Student: The target is the 3-deoxy-D-manno-octulosonate 8-phosphate phosphatase KdsC from Saprospirales: MLKHSSFLDITTFIFDVDGVFTDSQVLVMENGDLLRSMNTRDGQAVKMALHAGYNIVIITKGLSEGVRKRFENLGVAHIYDKVDKKASAFEHFVRLKNISKKEVLYLGDDIPDLEIYPLSGISACPADGSFDNLNQADYICRLKGGMGCVREVIEKVMRIQGKWNF

The starting binder is a nanobody: QVQLVESGGGSVQAGGSLRLSCAASGYWEDINSIAWFRQAPGKGDERVAVIVLAVGRTNYADSVKGRFTISQDNAKNTVYLQMNSLKPEDTALYYCASQDFGGDSPDPYNWGQGTQVTVSS

A model of the two together, with the target as the first chain:
Amino acid sequence: MLKHSSFLDITTFIFDVDGVFTDSQVLVMENGDLLRSMNTRDGQAVKMALHAGYNIVIITKGLSEGVRKRFENLGVAHIYDKVDKKASAFEHFVRLKNISKKEVLYLGDDIPDLEIYPLSGISACPADGSFDNLNQADYICRLKGGMGCVREVIEKVMRIQGKWNF
Amino acid sequence: QVQLVESGGGSVQAGGSLRLSCAASGYWEDINSIAWFRQAPGKGDERVAVIVLAVGRTNYADSVKGRFTISQDNAKNTVYLQMNSLKPEDTALYYCASQDFGGDSPDPYNWGQGTQVTVSS
Repeated sequence: MLKHSSFLDITTFIFDVDGVFTDSQVLVMENGDLLRSMNTRDGQAVKMALHAGYNIVIITKGLSEGVRKRFENLGVAHIYDKVDKKASAFEHFVRLKNISKKEVLYLGDDIPDLEIYPLSGISACPADGSFDNLNQADYICRLKGGMGCVREVIEKVMRIQGKWNF
Repeated sequence: QVQLVESGGGSVQAGGSLRLSCAASGYWEDINSIAWFRQAPGKGDERVAVIVLAVGRTNYADSVKGRFTISQDNAKNTVYLQMNSLKPEDTALYYCASQDFGGDSPDPYNWGQGTQVTVSS
């Protein structure tokens, strides 16, 4: 009926950062630094997905050494930060790894993510995503950005595939 | 597994109103969102309204904004689509669909059977 992939087809998760791993809040420091808060349960899910052989990719327009280090410490090898066009980073990754776009679940919360939705196998949006994203996403999360929506989609896919092991 | 049953379809003259119901059996609290889709003759599916149940956020297709209202009744495990100022182009088979937090379906959507709405000139 719809054009989306099955959860069974997913081998790769691609995430935005702000509004997805975070609640879209930043602490603005006097020196111009922007600090973020992230959910530890999302981090556990990322580690479990990597251990089970899934690809985890970050595509963000933001630039933060702390955020990059957080993902590197979780074992994420594919981080596209300070991107101008998210679709270019998406296309680069899928071509680099020779994976089908239908194998990708993309989770994004805001207008810049919309260019990736039609390219991905399953597009997903946190419960508090922009109205435009809620209108277009294949999967609307129960949980909000920064409040576990990343774990929600990882855990759901991995349980459906029988790979949520611990 | 959540089961969805639509009701309230029928025939009405242009300018009239109908209220569709989407009743859920199973774990109501497991449902993330419920959406109404429609399929008009010769056209693809259109999502006309969605409600995110936990927070009550709604969204509408431009084609129905101001005329359709989606709402939830948690006591009856039911979502409604109030359709006002109906036009002949609203004639379609209307489906509700849920997305379930703990569901094990490979499809992101859990579909109802559909209910026909016919709007005559």

Where do they meet?

Tutor: On the target's N-terminal segment, the loops and short helix from Ala127 to Lys144, and a helical stretch from Glu152 to Ile160. Numbering is sequential along each chain. All structures and outcomes here are computed predictions, untested by experiment. Each variant is compared with the parent, the best design so far.

Student: What happens with binder Ile31 to Asp and Phe101 to Leu?

Tutor: That is a much poorer predicted binder, with no reliable pose. In the parent, CDR1's Ile31 only grazes target Arg142, while CDR3's Phe101 packs against target Arg142, Leu143 and Glu152, its backbone hydrogen-bonding to Lys156. Losing the ring may matter, but the two changes can't be separated.

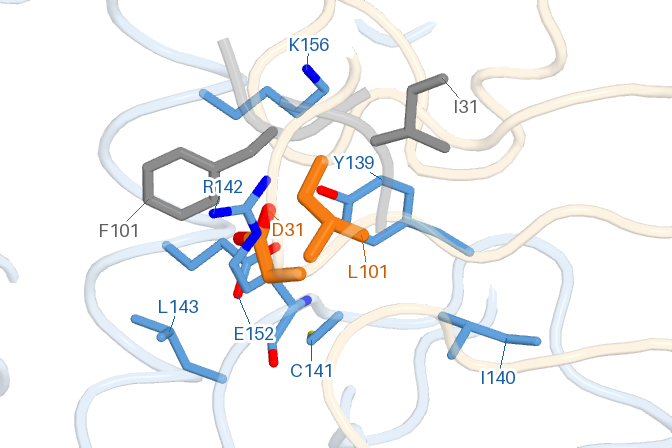
Ile31 to Asp and Phe101 to Leu, overlaid on the parent's pose near target Arg142, Leu143 and Glu152, with old side chains gray, new ones orange and target residues blue. Each close-up shows one of several predicted models, with close polar atoms joined by dashes; the text follows the consensus of the predictions, so the two can differ.

Student: And Val55 to Ile with Asp104 to Leu?

Tutor: The pair is expected to enhance affinity and makes the new parent. In CDR2, Val55 hardly reaches target Lys144, whereas Ile55 rests against target Ala127. In CDR3, Asp104 just brushes target Ile160, whereas Leu104 packs against Arg159 and Ile160. Both add nonpolar contact, so either could contribute.

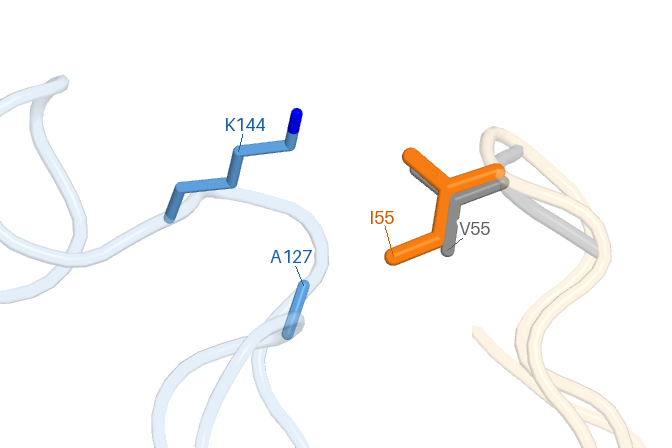
Val55 to Ile beside target Ala127 and Lys144.

Student: What about Ser33 to Arg?

Tutor: It is expected to reduce affinity sharply. Ser33, in CDR1, lightly touches target Ile140, and with Arg no dependable pose emerges. A long, charged side chain probably finds no room by that hydrophobic residue.

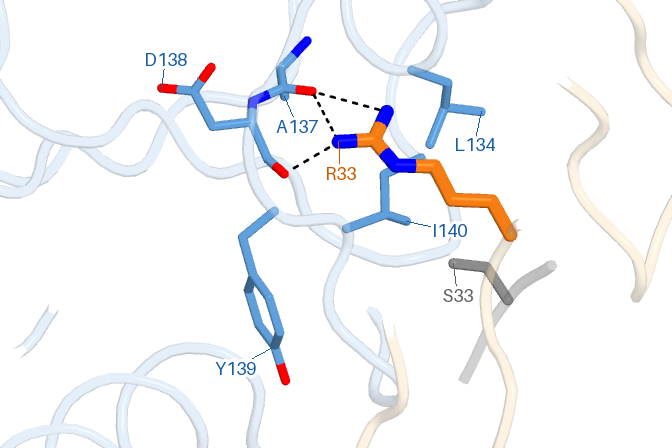
Ser33 to Arg near target Asp138, Tyr139 and Ile140.

Student: Ile31 to Val together with Asp100 to Gly?

Tutor: A far poorer predicted binder. Val31 loses even the faint contact with target Arg142. In CDR3, Asp100's backbone hydrogen-bonds to target Lys156, but Gly100 merely skims Tyr139 and Ile140. Binder Asn32 also loses its hydrogen bonds to target Tyr139 and Glu152. Glycine may loosen the loop, though Val31 could share responsibility.

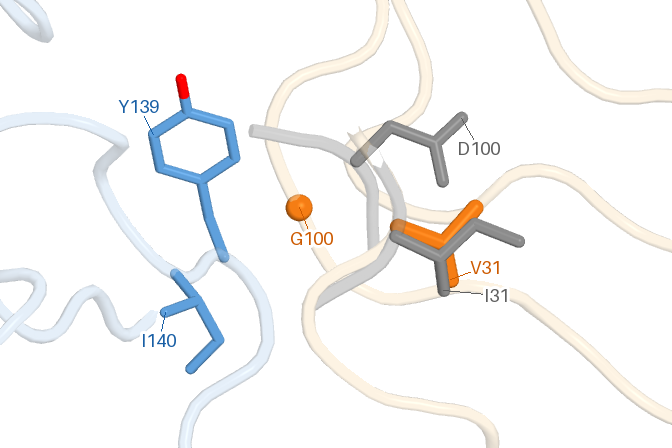
Asp100 to Gly and Ile31 to Val near target Tyr139 and Ile140, with the parent overlaid on the new pose.

Student: How does Asp100 to Pro fare?

Tutor: It is expected to reduce affinity greatly. The nanobody takes a different pose, the Lys156 bond disappears, and Pro100 scarcely meets target Ile140. Since that bond comes from the backbone, I infer that Asp100 supports a loop shape that neither rigid proline nor flexible glycine preserves.

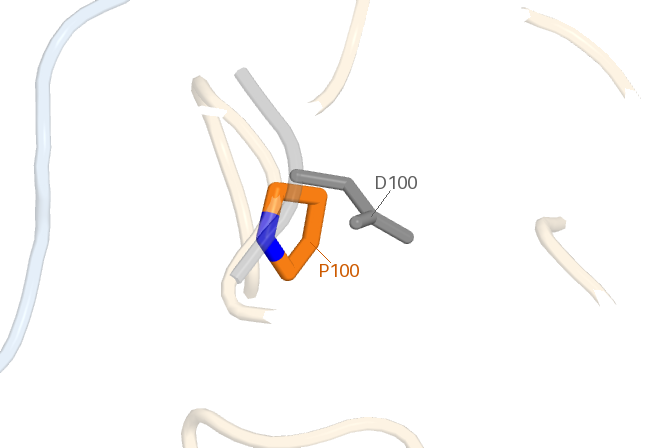
Asp100 to Pro, with the parent overlaid on the new pose and no target residue close enough to draw.

Student: And Phe101 to Ile?

Tutor: This is a poorer predicted binder. Ile101 still packs against target Arg142 and Glu152, but loses Leu143 and the backbone bond to Lys156. A branched side chain may cover this surface less well than a flat ring.

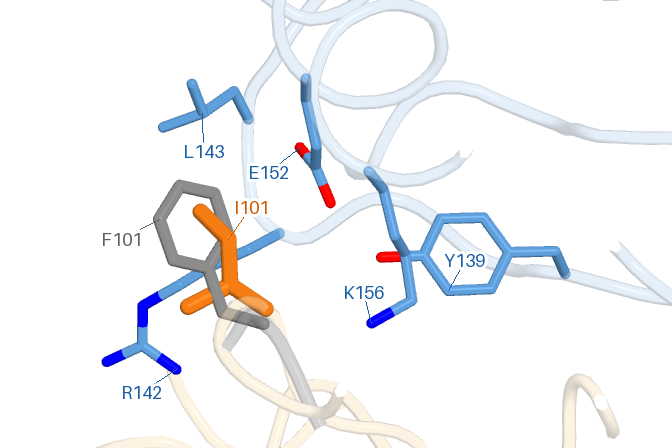
Phe101 to Ile among target Arg142, Leu143, Glu152 and Lys156.

Student: What does Ile55 to Leu do?

Tutor: It gives a better predicted binder, which becomes the parent. Leu55 keeps target Ala127 and adds Lys144. Moving the branch farther from the backbone plausibly lets it reach the hydrocarbon part of the lysine.

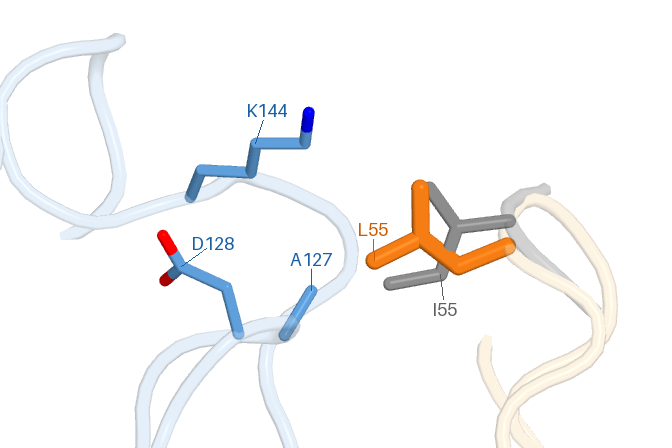
Ile55 to Leu beside target Ala127, Asp128 and Lys144.

Student: Phe101 to Val?

Tutor: That is expected to reduce affinity. Val101 retains target Arg142, Glu152 and the backbone bond to Lys156, but misses Leu143. Keeping that bond is apparently not enough, which again suggests the ring matters.

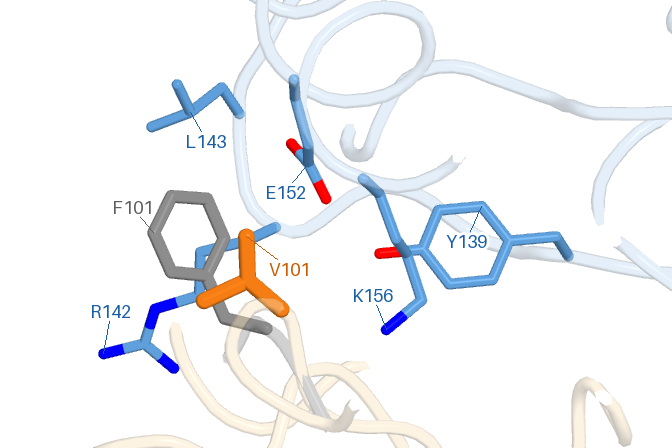
Phe101 to Val among target Arg142, Leu143, Glu152 and Lys156.

Student: What about Leu104 to Asp?

Tutor: Restoring the starting residue makes a much poorer predicted binder. Packing against target Arg159 and Ile160 dwindles to a faint touch on Ile160, and binder Phe101 loses its bond to Lys156. This isolates position 104: despite the nearby arginine, a nonpolar side chain seems to suit it better than a carboxylate.

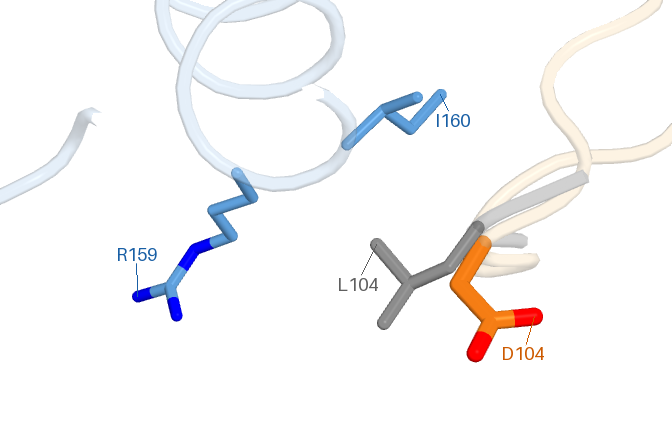
Leu104 to Asp beside target Arg159 and Ile160.

Student: And Asn59 to Tyr with Tyr109 to Val?

Tutor: Together they are expected to reduce affinity heavily, leaving no trustworthy pose. CDR2's Asn59 hydrogen-bonds to target Phe131's backbone and lies against Asn135, while CDR3's Tyr109 grazes target Leu2 and Asp138. A ring at 59 might crowd the helix, but neither change is isolated.

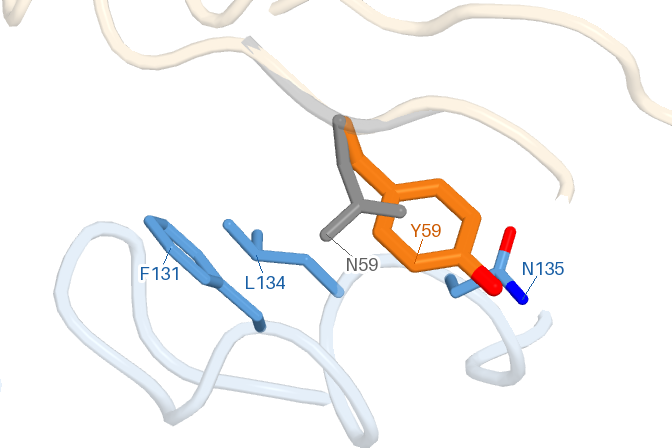
Asn59 to Tyr, overlaid on the parent's pose near target Phe131, Leu134 and Asn135.

Student: Ala54 to Ser with Phe101 to Tyr?

Tutor: This is a better predicted binder, and both changes carry forward. In CDR2, Ala54 has no consistent contact and Ser54 just reaches target Arg142. Tyr101 keeps all of Phe101's contacts. Added hydroxyls may suit these charged surroundings, but the contacts don't explain the gain or show which change supplies it.

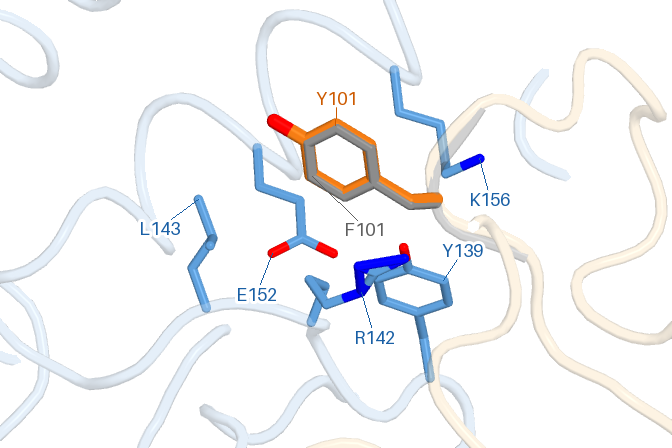
Phe101 to Tyr among target Arg142, Leu143, Glu152 and Lys156.

Student: How about Leu104 to Ile?

Tutor: Predicted affinity is about the same, so Leu stays. Ile104 only brushes target Ile160, where Leu104 packs against both it and Arg159. Nonpolar character may therefore matter more here than exact packing.

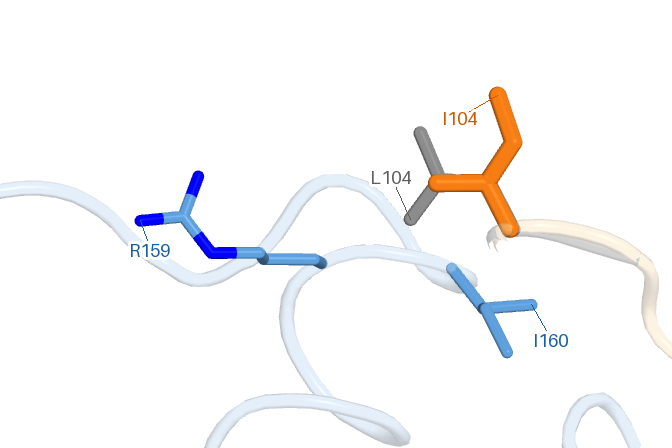
Leu104 to Ile beside target Arg159 and Ile160.

Student: And Arg57 to Leu with Leu104 to Met?

Tutor: The result is a poorer predicted binder. CDR2's Arg57 hydrogen-bonds to the backbone of target Ala127 and Gly129 and lies against Asp128 and Phe131. Leu57, with no side-chain donors, barely reaches Ala127. Met104 keeps Leu104's contacts, so I suspect the lost arginine, though the pairing leaves that uncertain.

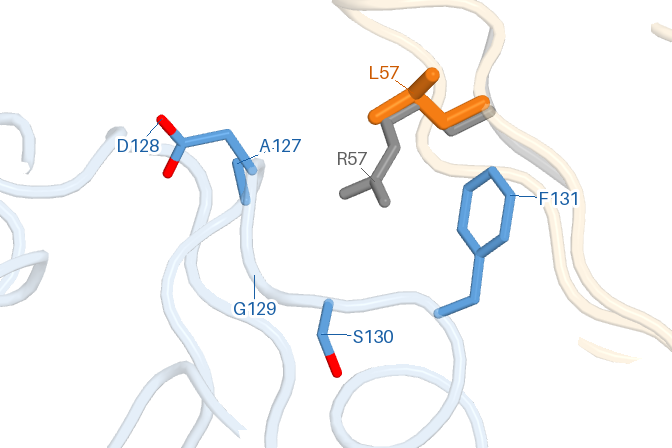
Arg57 to Leu along the target segment from Ala127 to Phe131.

Student: What happens with Gln99 to Asn?

Tutor: It is expected to enhance affinity and becomes the parent. Either CDR3 amide hydrogen-bonds to the backbone of target Asp138 and Ile140 and packs against Tyr139. The difference lies nearby: binder Asp30 and Asn32 gain hydrogen bonds to target Arg142, and Ser33 settles against Ile140, although Tyr101 loses Leu143. The shorter side chain may let CDR1 sit closer.

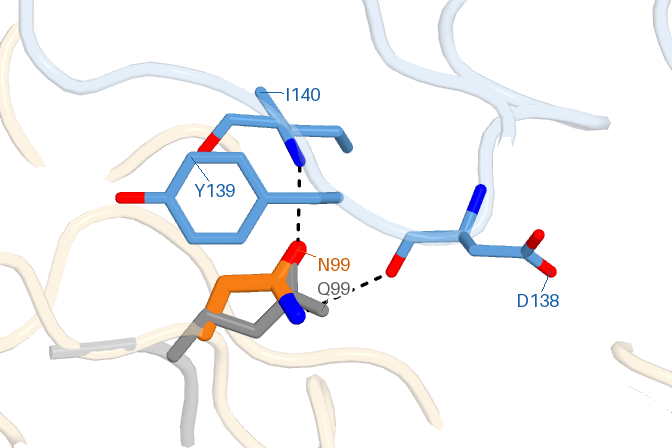
Gln99 to Asn beside target Asp138, Tyr139 and Ile140.

Student: Asn32 to Gly with Ser33 to Pro?

Tutor: That makes a far poorer predicted binder. CDR1's Asn32 hydrogen-bonds to target Tyr139, Arg142, Glu152 and the Ile140 backbone, and packs against Cys141 and Arg142. Gly32 holds none of these, while Pro33 still meets Ile140. Losing the amide is the likelier cause, though proline could also distort the loop.

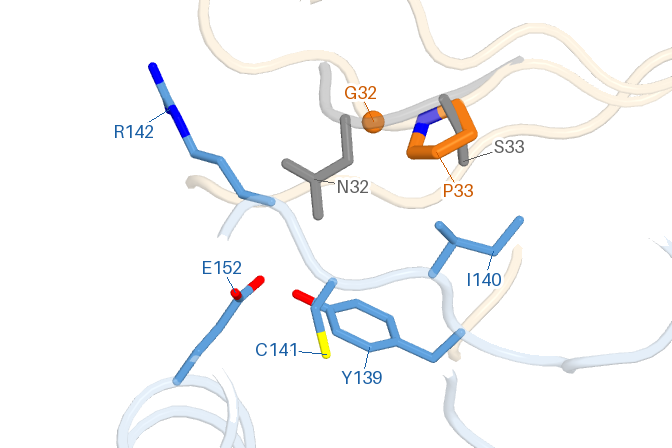
Asn32 to Gly and Ser33 to Pro near target Tyr139, Ile140, Arg142 and Glu152.

Student: And Asn32 to Trp?

Tutor: It is expected to reduce affinity substantially. Trp32 keeps only the packing against target Arg142, and binder Glu29 loses its backbone bond to that residue. Bulk apparently can't replace a compact amide that both donates and accepts hydrogen bonds.

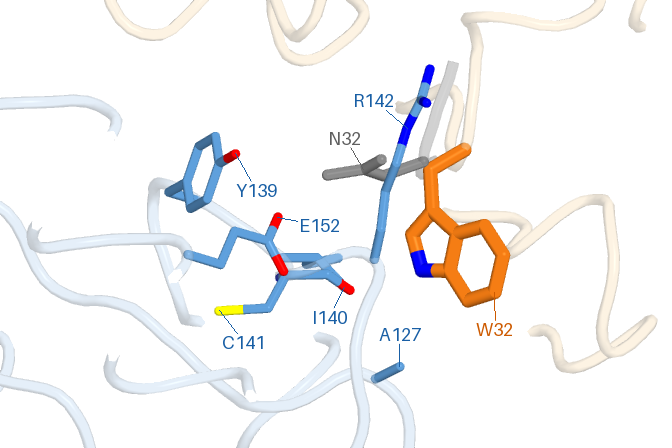
Asn32 to Trp near target Tyr139, Cys141, Arg142 and Glu152.

Student: What about Val50 to Gln with Pro108 to Trp?

Tutor: A much poorer predicted binder, without a credible pose. CDR2's Val50 lightly touches target Leu134, Asn135 and Ile140, and CDR3's Pro108 nestles against target His4, Phe7 and Ile122. Glutamine may be too polar for its neighbors, or tryptophan too large; this variant can't distinguish them.

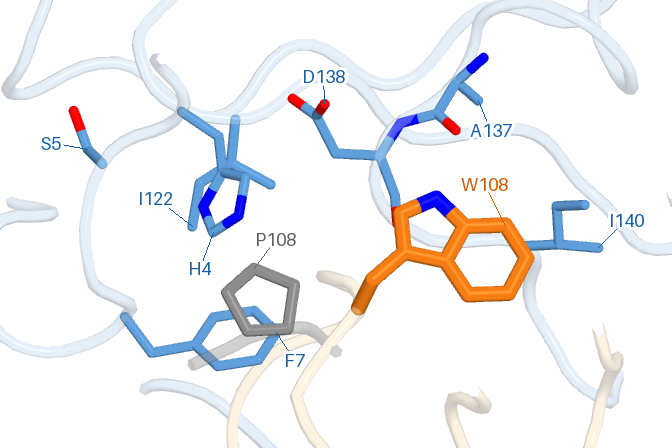
Pro108 to Trp, overlaid on the parent's pose near target His4, Phe7 and Ile122.

Student: Which design is best overall?

Tutor: The one combining Ala54 to Ser, Val55 to Leu, Gln99 to Asn, Phe101 to Tyr and Asp104 to Leu. It is a far better predicted binder than the start, with a confidently modelled interface: QVQLVESGGGSVQAGGSLRLSCAASGYWEDINSIAWFRQAPGKGDERVAVIVLSLGRTNYADSVKGRFTISQDNAKNTVYLQMNSLKPEDTALYYCASNDYGGLSPDPYNWGQGTQVTVSS

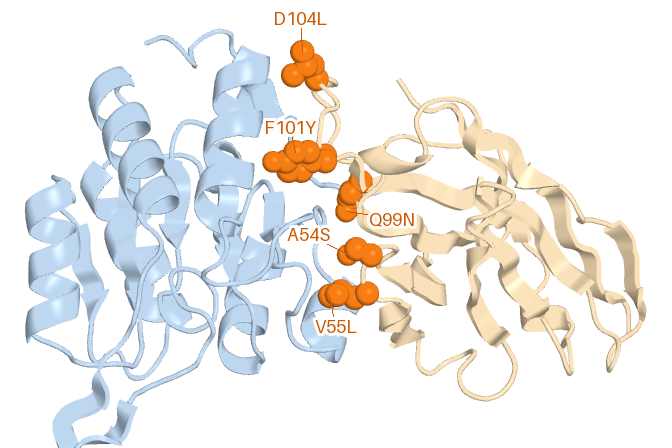
The whole final complex, with the target pale blue, the binder pale orange and side chains that differ from the start as orange spheres.

Student: So what does this target want from a binder?

Tutor: The predictions favor compact amides at binder positions 32 and 99, hydrogen-bonding along target Asp138 to Arg142. Binder Arg57 and Asn59 engage exposed target backbone from Ala127 to Phe131, as does framework Arg47 around Asn135, though Arg47 is never varied.

Around that polar center, they favor an aromatic ring at 101 against target Arg142 and Glu152, Leu at 55 against Ala127 and Lys144, and Leu or Ile at 104 near Ile160. Binder Asp100 appears to position the backbone for target Lys156, while Pro106, Pro108 and nearby aromatic residues cover the target's N-terminal segment.

They disfavor Trp at 32, Arg at 33, Pro at 100, Ile or Val at 101, and Asp at 104. Removing the side chain at 32 or 100, or replacing Arg57, Asn59 or Pro108, also looks risky, though that evidence comes only from paired changes.